# A nanobody against an S-type pyocin domain-containing protein

A helical tryptophan is the landmark of the site considered here, on an S-type pyocin domain-containing protein from Gammaproteobacteria. The site also takes in hydrophobic side chains, loop lysines and a helix bearing glutamates. All structures and effects described below are predictions from a structural model, and none has been verified by measurement.

Target sequence: MTLSGSRQIPGWSQCIFTLIVLMVKRHTRRFGELEDNKLMIERLEKILTNKLTATDIDKRFYTHEIRELERYRMLGIPDDVNDKSVWNDAHTATLEDFKINEKTQPLYTSEAEDAYIKAELKNSLGSK

Starting nanobody sequence: QVQLVESGGGLVQAGGSLRLSCAASRRLDDFFSVAWFRQAPGKEREFVAKILLRVDFTTYGDSVKGRFTISRDKGKNTVYLQMDSLKPEDTAVYYCAATRSRYGKYDSDDWNYWGQGTQVTVSS

The two are predicted to dock like this:
């Protein structure tokens, strides 16, 4: 489902996107506080309030995260549990569903990727 | 189906050097990062180094920083660990690990694919 376009979206579409953002937050929270996810979620909140227009990267991100959450739920994993044994299979299957090559079709903006790298640098300088 | 195969382990005198290799059965750019871990007898696996494959950004454990260098060969699907100024405390089985996840940190549980390990023994 796409929320982008040149036309005004009806109010019920805003309600649906609010649920999308809440589901993305729920899923990403299970993995802890990661700077790339934080920046992507900030983008989605701006999109929800019409302060930012969604790009293809934003749409790939939230679509992927929601489908991946659904996979966790189908496997019986509670929403607040990080089951590390499940992640790789769920992530890979979700990419295959949408035929995404992460190398050429990123799920994260360059700013979010930079934020991840800066956090890794800070951790390596300050010990683990 | 992913396979990681370590090689290059052996016996070396303190102060010496070894270079470990991790050959992957798939293209390295299918992974987000690759790491080396090590395990001495009776101890838990310890993080040694990791490389973020998209940008070749490297991170090291405190005990090896400045002595070990992780790198990769883009043409051979191989990640290396250059180990210099070796100490008896570096004696361990060294494991290569990989993940497609941005969540791979310093715990062995963060990593999805593992090799069988290669023994490194540093004599005094």
């Amino acid at each position: 489902m796409t929320l982008s376009g040149s036309r005004q979206i009806p109010g019920w579409s805003q309600c649906i996107f609010t649920l999308i953002v809440l589901m993305v937050k729920r899923h990403t929270r299970r993995f802890g506080e990661l700077e790339d996810n934080k920046l992507m979620i900030e983008r989605l909140e701006k999109i929800l309030t019409n302060k930012l227009t969604a790009t293809d990267i934003d749409k790939r991100f939230y679509t992927h995260e929601i489908r991946e959450l659904e996979r966790y739920r189908m496997l019986g994993i509670p929403d607040d549990v990080n089951d590390k044994s499940v992640w790789n299979d769920a992530h890979t299957a979700t990419l295959e569903d949408f035929k995404i090559n992460e190398k050429t079709q990123p799920l994260y903006t360059s700013e979010a990727e930079d934020a991840y790298i800066k956090a890794e640098l800070k951790n390596s300088l300050g010990s683990k | 189906q992913v396979q990681l195969v370590e090689s290059g382990g052996g016996l070396v005198q303190a102060g010496g050097s070894l270079r470990l290799s991790c050959a992957a059965s798939r293209r390295l750019d299918d992974f987000f990062s690759v790491a080396w871990f090590r395990q001495a007898p009776g101890k838990e696996r310890e993080f040694v180094a990791k490389i973020l494959l998209r940008v070749d950004f490297t991170t090291y454990g405190d005990s090896v920083k400045g002595r070990f260098t992780i790198s990769r060969d883009k043409g051979k699907n191989t990640v290396y660990l250059q180990m210099d100024s070796l100490k008896p405390e570096d004696t361990a089985v060294y494991y290569c690990a990989a993940t497609r996840s941005r969540y791979g940190k310093y715990d062995s549980d963060d990593w999805n694919y593992w090799g069988q390990g290669t023994q490194v023994t540093v004599s005094s």

Numbering is sequential along each chain and follows no antibody scheme. Initially, the binder's CDR3 loop lies against target Trp87 and Asn88, while CDR2 meets the helix spanning target Glu113 to Ser124. Each design is made from the parent sequence, meaning the best one so far.

## 1. S101N and N112F

Binder Ser101 rests against target Trp87, and binder Asn112 against the adjacent Asn88. According to the structural model, this pair of mutations decreases binding, so the parent is kept. The variant cannot be placed reliably. Both new side chains are larger and may crowd the helix, though their effects cannot be separated.

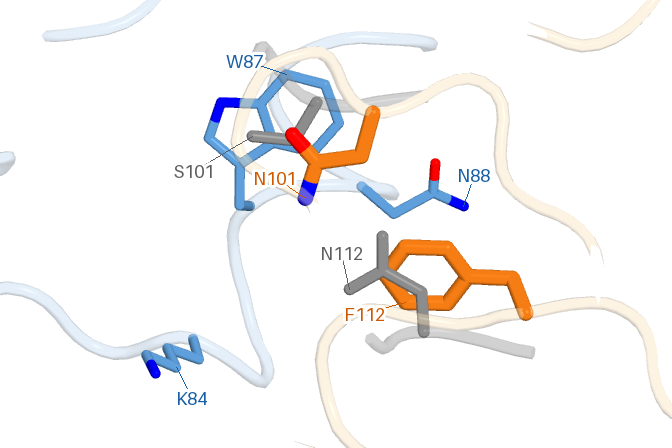
S101N and N112F near target Lys84, Trp87 and Asn88, with old side chains gray, new ones orange and target residues blue. Only one of the repeated predictions is pictured each time, with dashes for its possible hydrogen bonds; the description keeps to bonds found in a majority of the models.

## 2. D109N and Y113F

Binder Asp109 grazes target Lys84, while binder Tyr113 lies against target Asn88 and hydrogen-bonds to it. The mutations are predicted to weaken binding and are dropped. No dependable arrangement emerges. Each roughly preserves shape, so the missing charge or hydroxyl may be responsible.

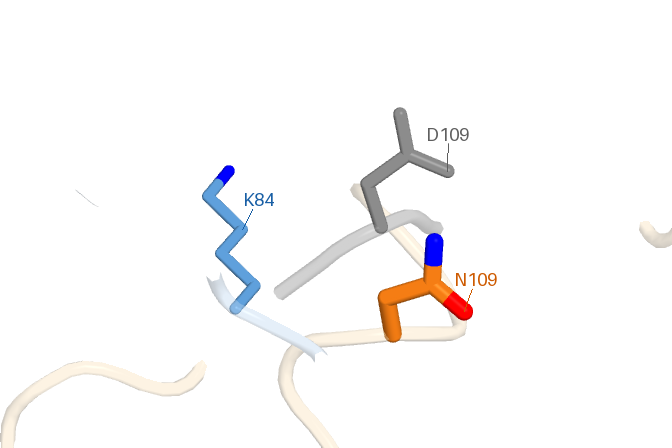
D109N beside target Lys84.

## 3. Y103R and D110G

Binder Tyr103 sits among target Phe31, Leu34 and Trp87 and hydrogen-bonds to Asn37; binder Asp110 forms a salt bridge with target Lys84. The modelled result is probably a loss in affinity, and the parent stands. The binding geometry is uncertain, but putting a charge into a hydrophobic patch and deleting an ion pair could each be costly.

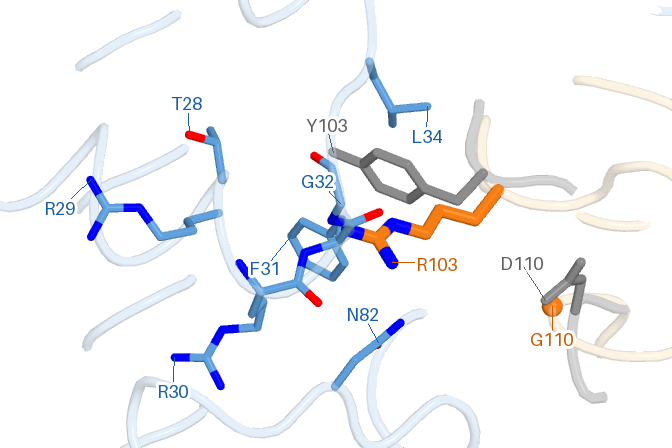
Y103R and D110G laid onto the parent's pose, near target residues including Phe31, Leu34 and Asn82.

## 4. K105R and N112I

Binder Lys105 pairs with target Glu120, and binder Asn112 contacts target Asn88. Carrying these mutations, the nanobody is expected to bind worse than the parent sequence, which is retained. Its position on the target is unresolved. Arginine conserves the charge, so its shape, or a branched hydrocarbon beside polar Asn88, may be the difficulty.

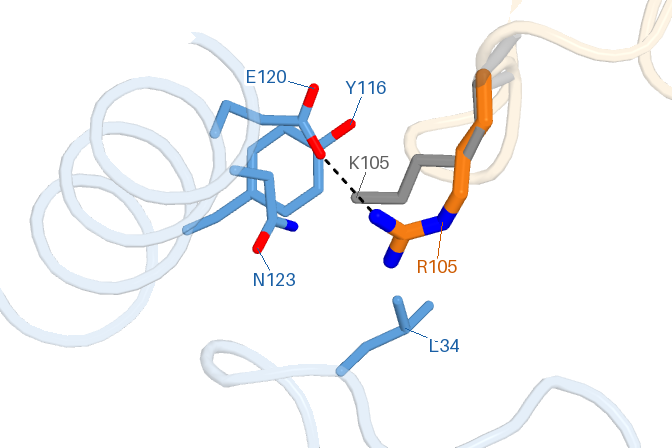
K105R near target Leu34, Tyr116, Glu120 and Asn123.

## 5. R100L and Y106D

Binder Arg100 lies on target Trp87 and hydrogen-bonds to Thr92, while binder Tyr106 leans on target Lys128. In the model, the mutations decrease binding, and neither is kept. No trustworthy complex is obtained. Leucine cannot supply arginine's side-chain hydrogen bonds, which may contribute, as may removal of the tyrosine ring.

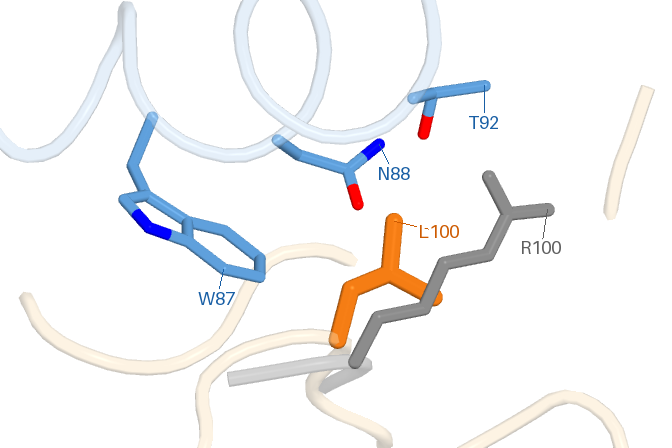
R100L laid onto the parent's pose, with target Trp87, Asn88 and Thr92.

## 6. V55A and N112D

Binder Val55, in CDR2, only brushes target Ile117, and binder Asn112 rests on target Asn88. Together the mutations strengthen predicted binding, and this design becomes the parent sequence.

Ala55 now settles against Ile117, and Asp112 keeps the Asn88 contact. Elsewhere, binder Arg102 gains packing against target Asp36, and binder Asp109 forms a salt bridge with target Lys84. The smaller alanine may allow a closer fit, and the added negative charge may suit the nearby lysine, but neither can be credited alone.

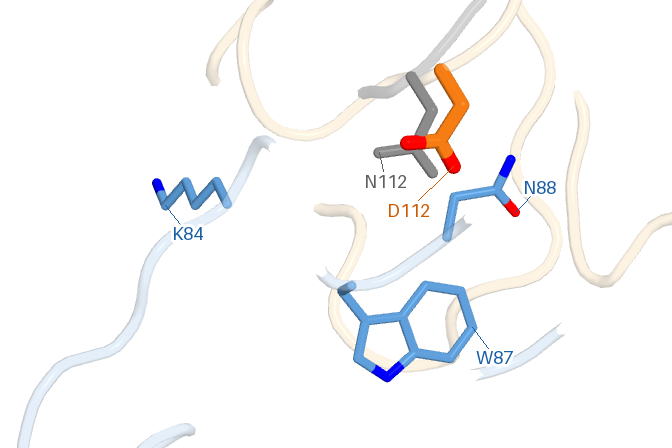
N112D near target Lys84, Trp87 and Asn88.

## 7. K105F

Binder Lys105 forms a salt bridge with target Glu120. The computed effect of K105F is probably a loss in affinity, so lysine stays. The new ring reaches target Leu34, but the salt bridge disappears, as does the packing of binder Arg102 against target Asp36. A hydrophobic contact apparently cannot replace charge pairing here.

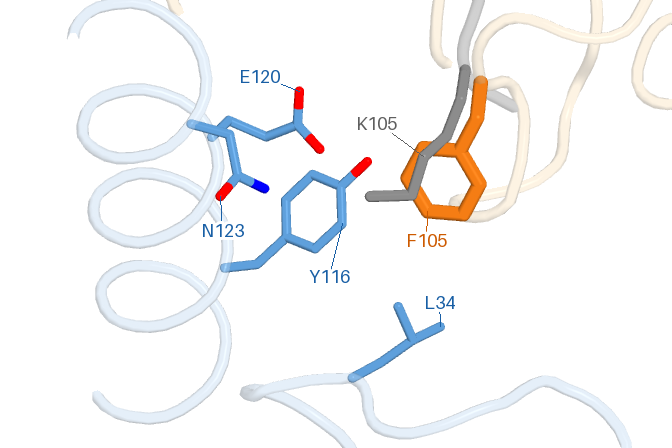
K105F among target Leu34, Tyr116, Glu120 and Asn123.

## 8. F32H

Binder Phe32, in CDR1, lies against target Tyr116. With F32H, the nanobody is predicted to bind worse than the parent sequence, and the mutation is discarded.

Histidine still meets Tyr116, but CDR3 contacts shift. Binder Arg102 gains hydrogen bonds to target Asn37 and Tyr108, while binder Tyr103 loses its bond to Asn37 and binder Asp109 its bridge to target Lys84. The smaller, more polar ring may support the neighbouring loop less well.

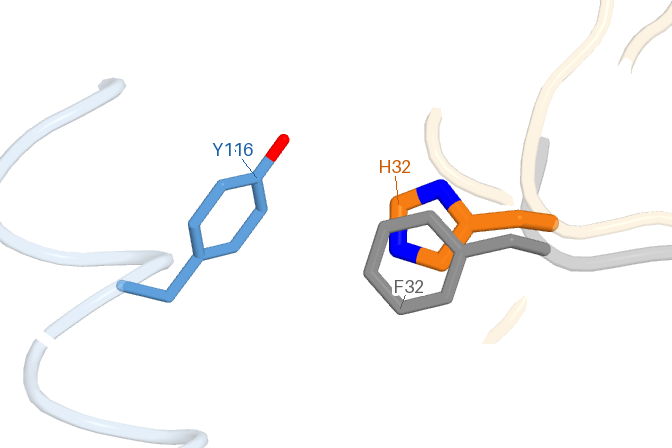
F32H beside target Tyr116.

## 9. S101T and Y113R

Binder Ser101 touches target Trp87, and binder Tyr113 hydrogen-bonds to target Asn88. According to the structural model, these mutations sharply decrease binding, and the parent is kept. The variant finds no convincing placement. Threonine's extra methyl may crowd the tryptophan, or flexible, charged arginine may substitute poorly for tyrosine.

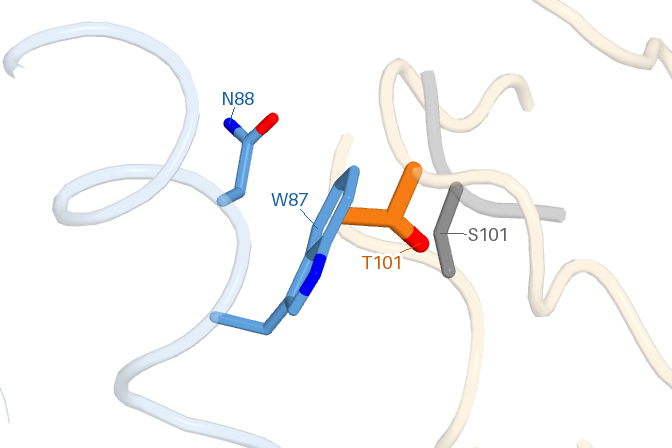
S101T laid onto the parent's pose, beside target Trp87 and Asn88.

## 10. Y103M and Y113H

Binder Tyr103 occupies the target's Phe31, Leu34 and Trp87 patch and bonds to Asn37; binder Tyr113 bonds to target Asn88. Replacing both weakens computed binding, so the tyrosines remain.

Methionine keeps the hydrophobic contacts without the hydrogen bond, and histidine scarcely reaches Asn88. Binder Asp109 also loses its bridge to target Lys84, and binder Asp112 its packing against Asn88. Loosening around Asn88 may therefore matter as much as the change in the patch.

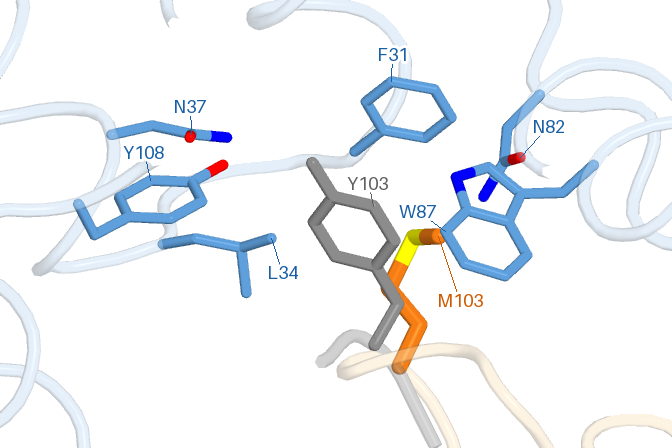
Y103M among target Phe31, Leu34, Asn37, Asn82, Trp87 and Tyr108.

## 11. Y103L and D112G

Binder Tyr103 is again mutated in its hydrophobic patch, now alongside binder Asp112, which contacts target Asn88. The prediction is probably no real difference in affinity, and the parent is retained.

Leucine keeps Phe31 and Trp87 but gives up Leu34 and Asn37, and glycine hardly meets Asn88. Packing on Trp87 passes from binder Arg100 and Ser101 to Asp110, binder Arg100 and Tyr113 gain contacts with Asn88, and binder Arg102 loses packing against target Asp36. These gains and losses may roughly cancel.

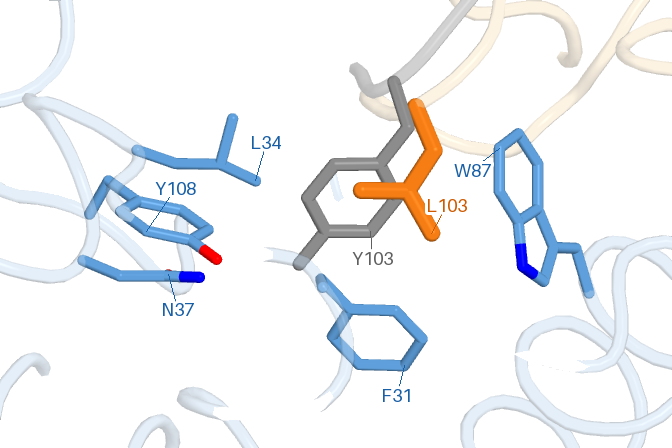
Y103L among target Phe31, Leu34, Asn37, Trp87 and Tyr108.

## 12. F32Y and F57M

Binder Phe32 contacts target Tyr116, while binder Phe57 spans target Ile117, Glu120 and Leu121. Carrying both mutations, the nanobody is expected to bind worse than the parent sequence, and neither is adopted.

Tyr32 keeps its partner and Met57 loses Ile117. The hydrogen bond from binder Tyr103 to target Asn37 disappears, as it does with F32H. This hints that added polarity at position 32 disturbs CDR3, although methionine may contribute.

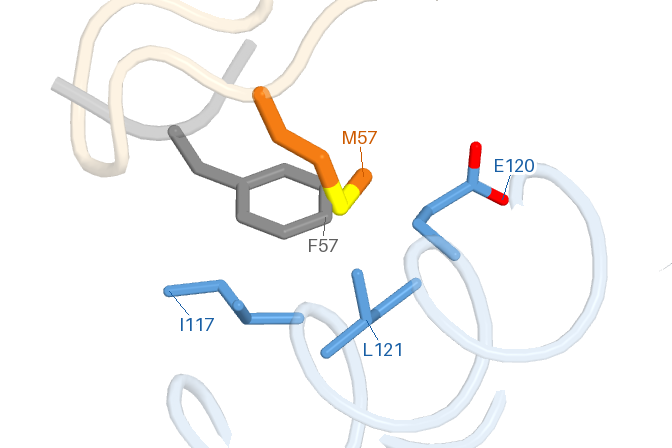
F57M beside target Ile117, Glu120 and Leu121.

## 13. K50R and K105H

Binder Lys50 and Lys105 both form salt bridges with target Glu120. In the structural model, mutating them decreases binding, so both lysines stay.

Arg50 preserves its bridge, whereas His105 merely skims target Leu34. Binder Arg102 loses packing against target Asp36 and Tyr116, and binder Asp109 its bridge to target Lys84. Histidine is short and mostly neutral, so the lost pairing with Glu120 is a plausible cause, consistent with K105F.

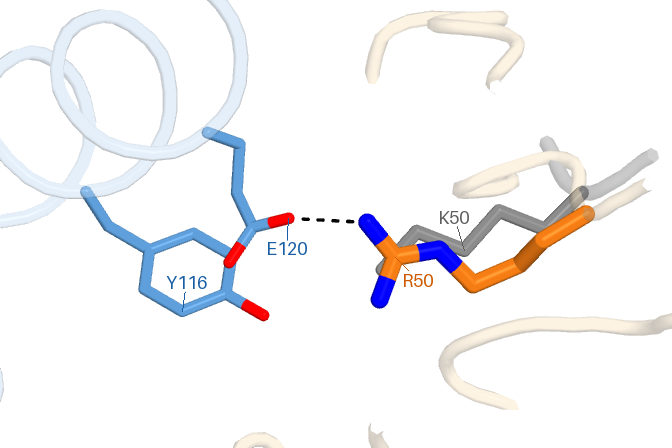
K50R near target Tyr116 and Glu120.

## 14. F57V

Binder Phe57 lies across target Ile117, Glu120 and Leu121. F57V is predicted to strengthen binding, and it joins V55A and N112D in the parent sequence.

Valine keeps Glu120 and Leu121 but loses Ile117, so the contacts do not explain the gain. A compact, β-branched residue may better suit the local backbone. Since methionine also loses Ile117, that loss alone is unlikely to explain design 12.

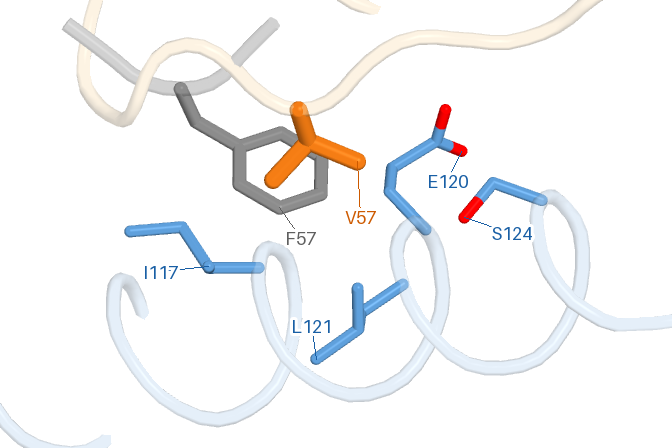
F57V beside target Ile117, Glu120, Leu121 and Ser124.

## 15. F32H and Y106R

Binder Phe32 rests on target Tyr116, while binder Tyr106 has no persistent target contact in this parent. The model points to a probable loss in affinity, and the pair is dropped.

His32 still meets Tyr116, and Arg106 finds no stable partner. Binder Arg102 gains a hydrogen bond to target Tyr108 but loses its bridge to Glu113. The bonds from binder Tyr103 to target Asn37 and binder Asp109 to target Lys84 vanish as in design 8, suggesting that F32H accounts for at least part of the loss.

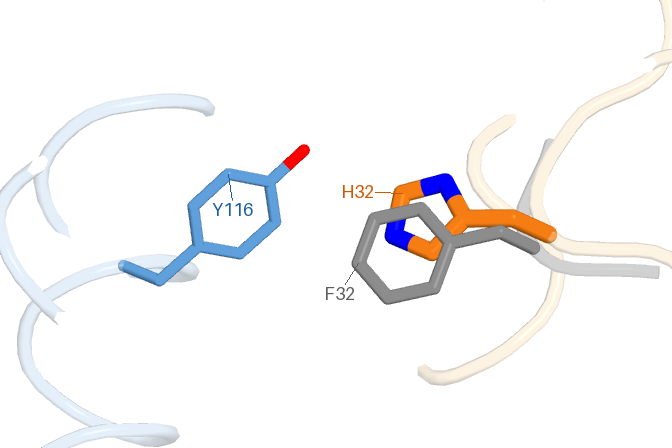
F32H beside target Tyr116.

## 16. R100E and D109E

Binder Arg100 here hydrogen-bonds to target Asn88 and Thr92, and binder Asp109 pairs with target Lys84. With these mutations, the nanobody is computed to bind worse than the parent sequence, which stands. Glu100 makes only glancing contact with target Trp87 and Asn88, and Glu109 touches Lys84 without a salt bridge. Either loss of polar bonding could explain the result.

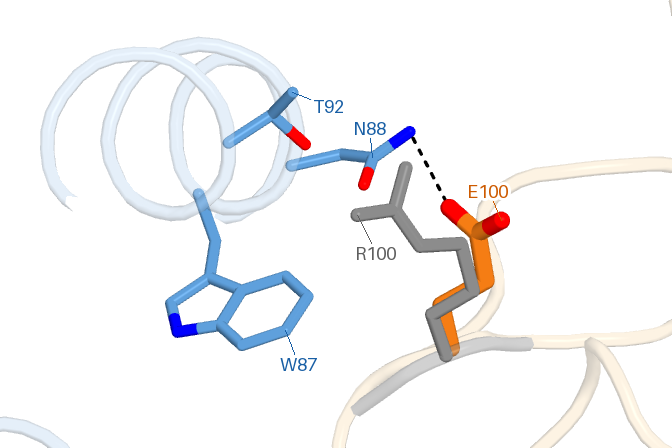
R100E near target Trp87, Asn88 and Thr92.

## 17. T99S and W111F

Neither Thr99 nor Trp111, both in the binder's CDR3, has a lasting contact with the target. According to the structural model, the mutations increase binding, and both are carried forward.

The new residues also stay clear of the target, while binder Thr59 gains packing against target Lys128. Smaller side chains may let the loop settle differently, but the contacts establish neither the mechanism nor which mutation matters.

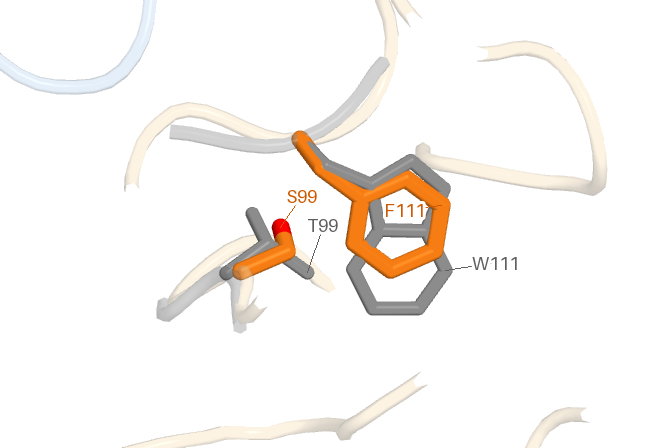
T99S and W111F, with no target residue near enough to be drawn.

## The resulting nanobody

Design 17 is the best overall, combining V55A, F57V, T99S, W111F and N112D. Its predicted binding is far better than that of the starting nanobody, and its interface is modelled with confidence.

Final sequence: QVQLVESGGGLVQAGGSLRLSCAASRRLDDFFSVAWFRQAPGKEREFVAKILLRADVTTYGDSVKGRFTISRDKGKNTVYLQMDSLKPEDTAVYYCAASRSRYGKYDSDDFDYWGQGTQVTVSS

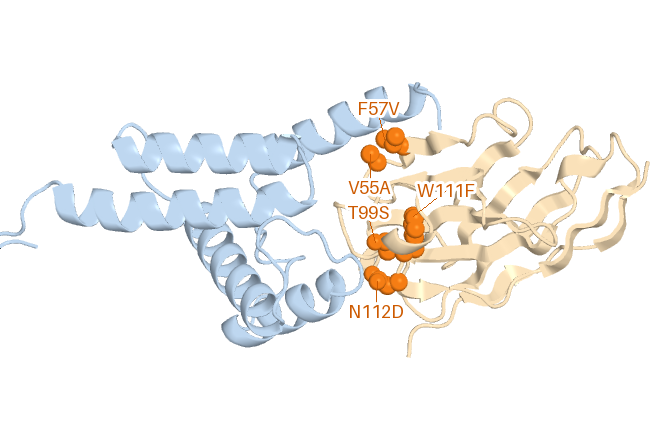
The whole final complex, with the target pale blue, the binder pale orange and side chains that differ from the start as orange spheres.

## What the target asks of a binder

The predictions favor a CDR3 that combines hydrophobic packing with polar bonds. Binder Tyr103 covers target Phe31, Leu34 and Trp87, although leucine is tolerated alongside D112G. Small Ser101 fits against the tryptophan, while binder Arg100, Asp112 and Tyr113 engage target Asn88.

Complementary charges surround this patch. Binder Asp107, Asp109 and Asp110 pair with target Lys84, and binder Asp29 and Asp30 with target Lys103. Binder Lys50, Arg54 and Arg102 meet the target's acidic Asp36, Glu113 and Glu120, though neither arginine is tested by mutation. Lysine remains preferred at binder position 105, even though its salt bridge is absent from the final model.

Along the helix bearing target Tyr116, the predictions favor phenylalanine at binder position 32 and compact hydrophobic residues at 55 and 57. Away from the target, they favor serine and phenylalanine together at 99 and 111. They most directly disfavor histidine at 32 and phenylalanine at 105. On the weaker evidence of paired mutations, they also argue against enlarging 101, placing a charge at 103 or a bulky hydrophobic group at 112, and replacing the hydrogen-bonding side chains at 100 and 113.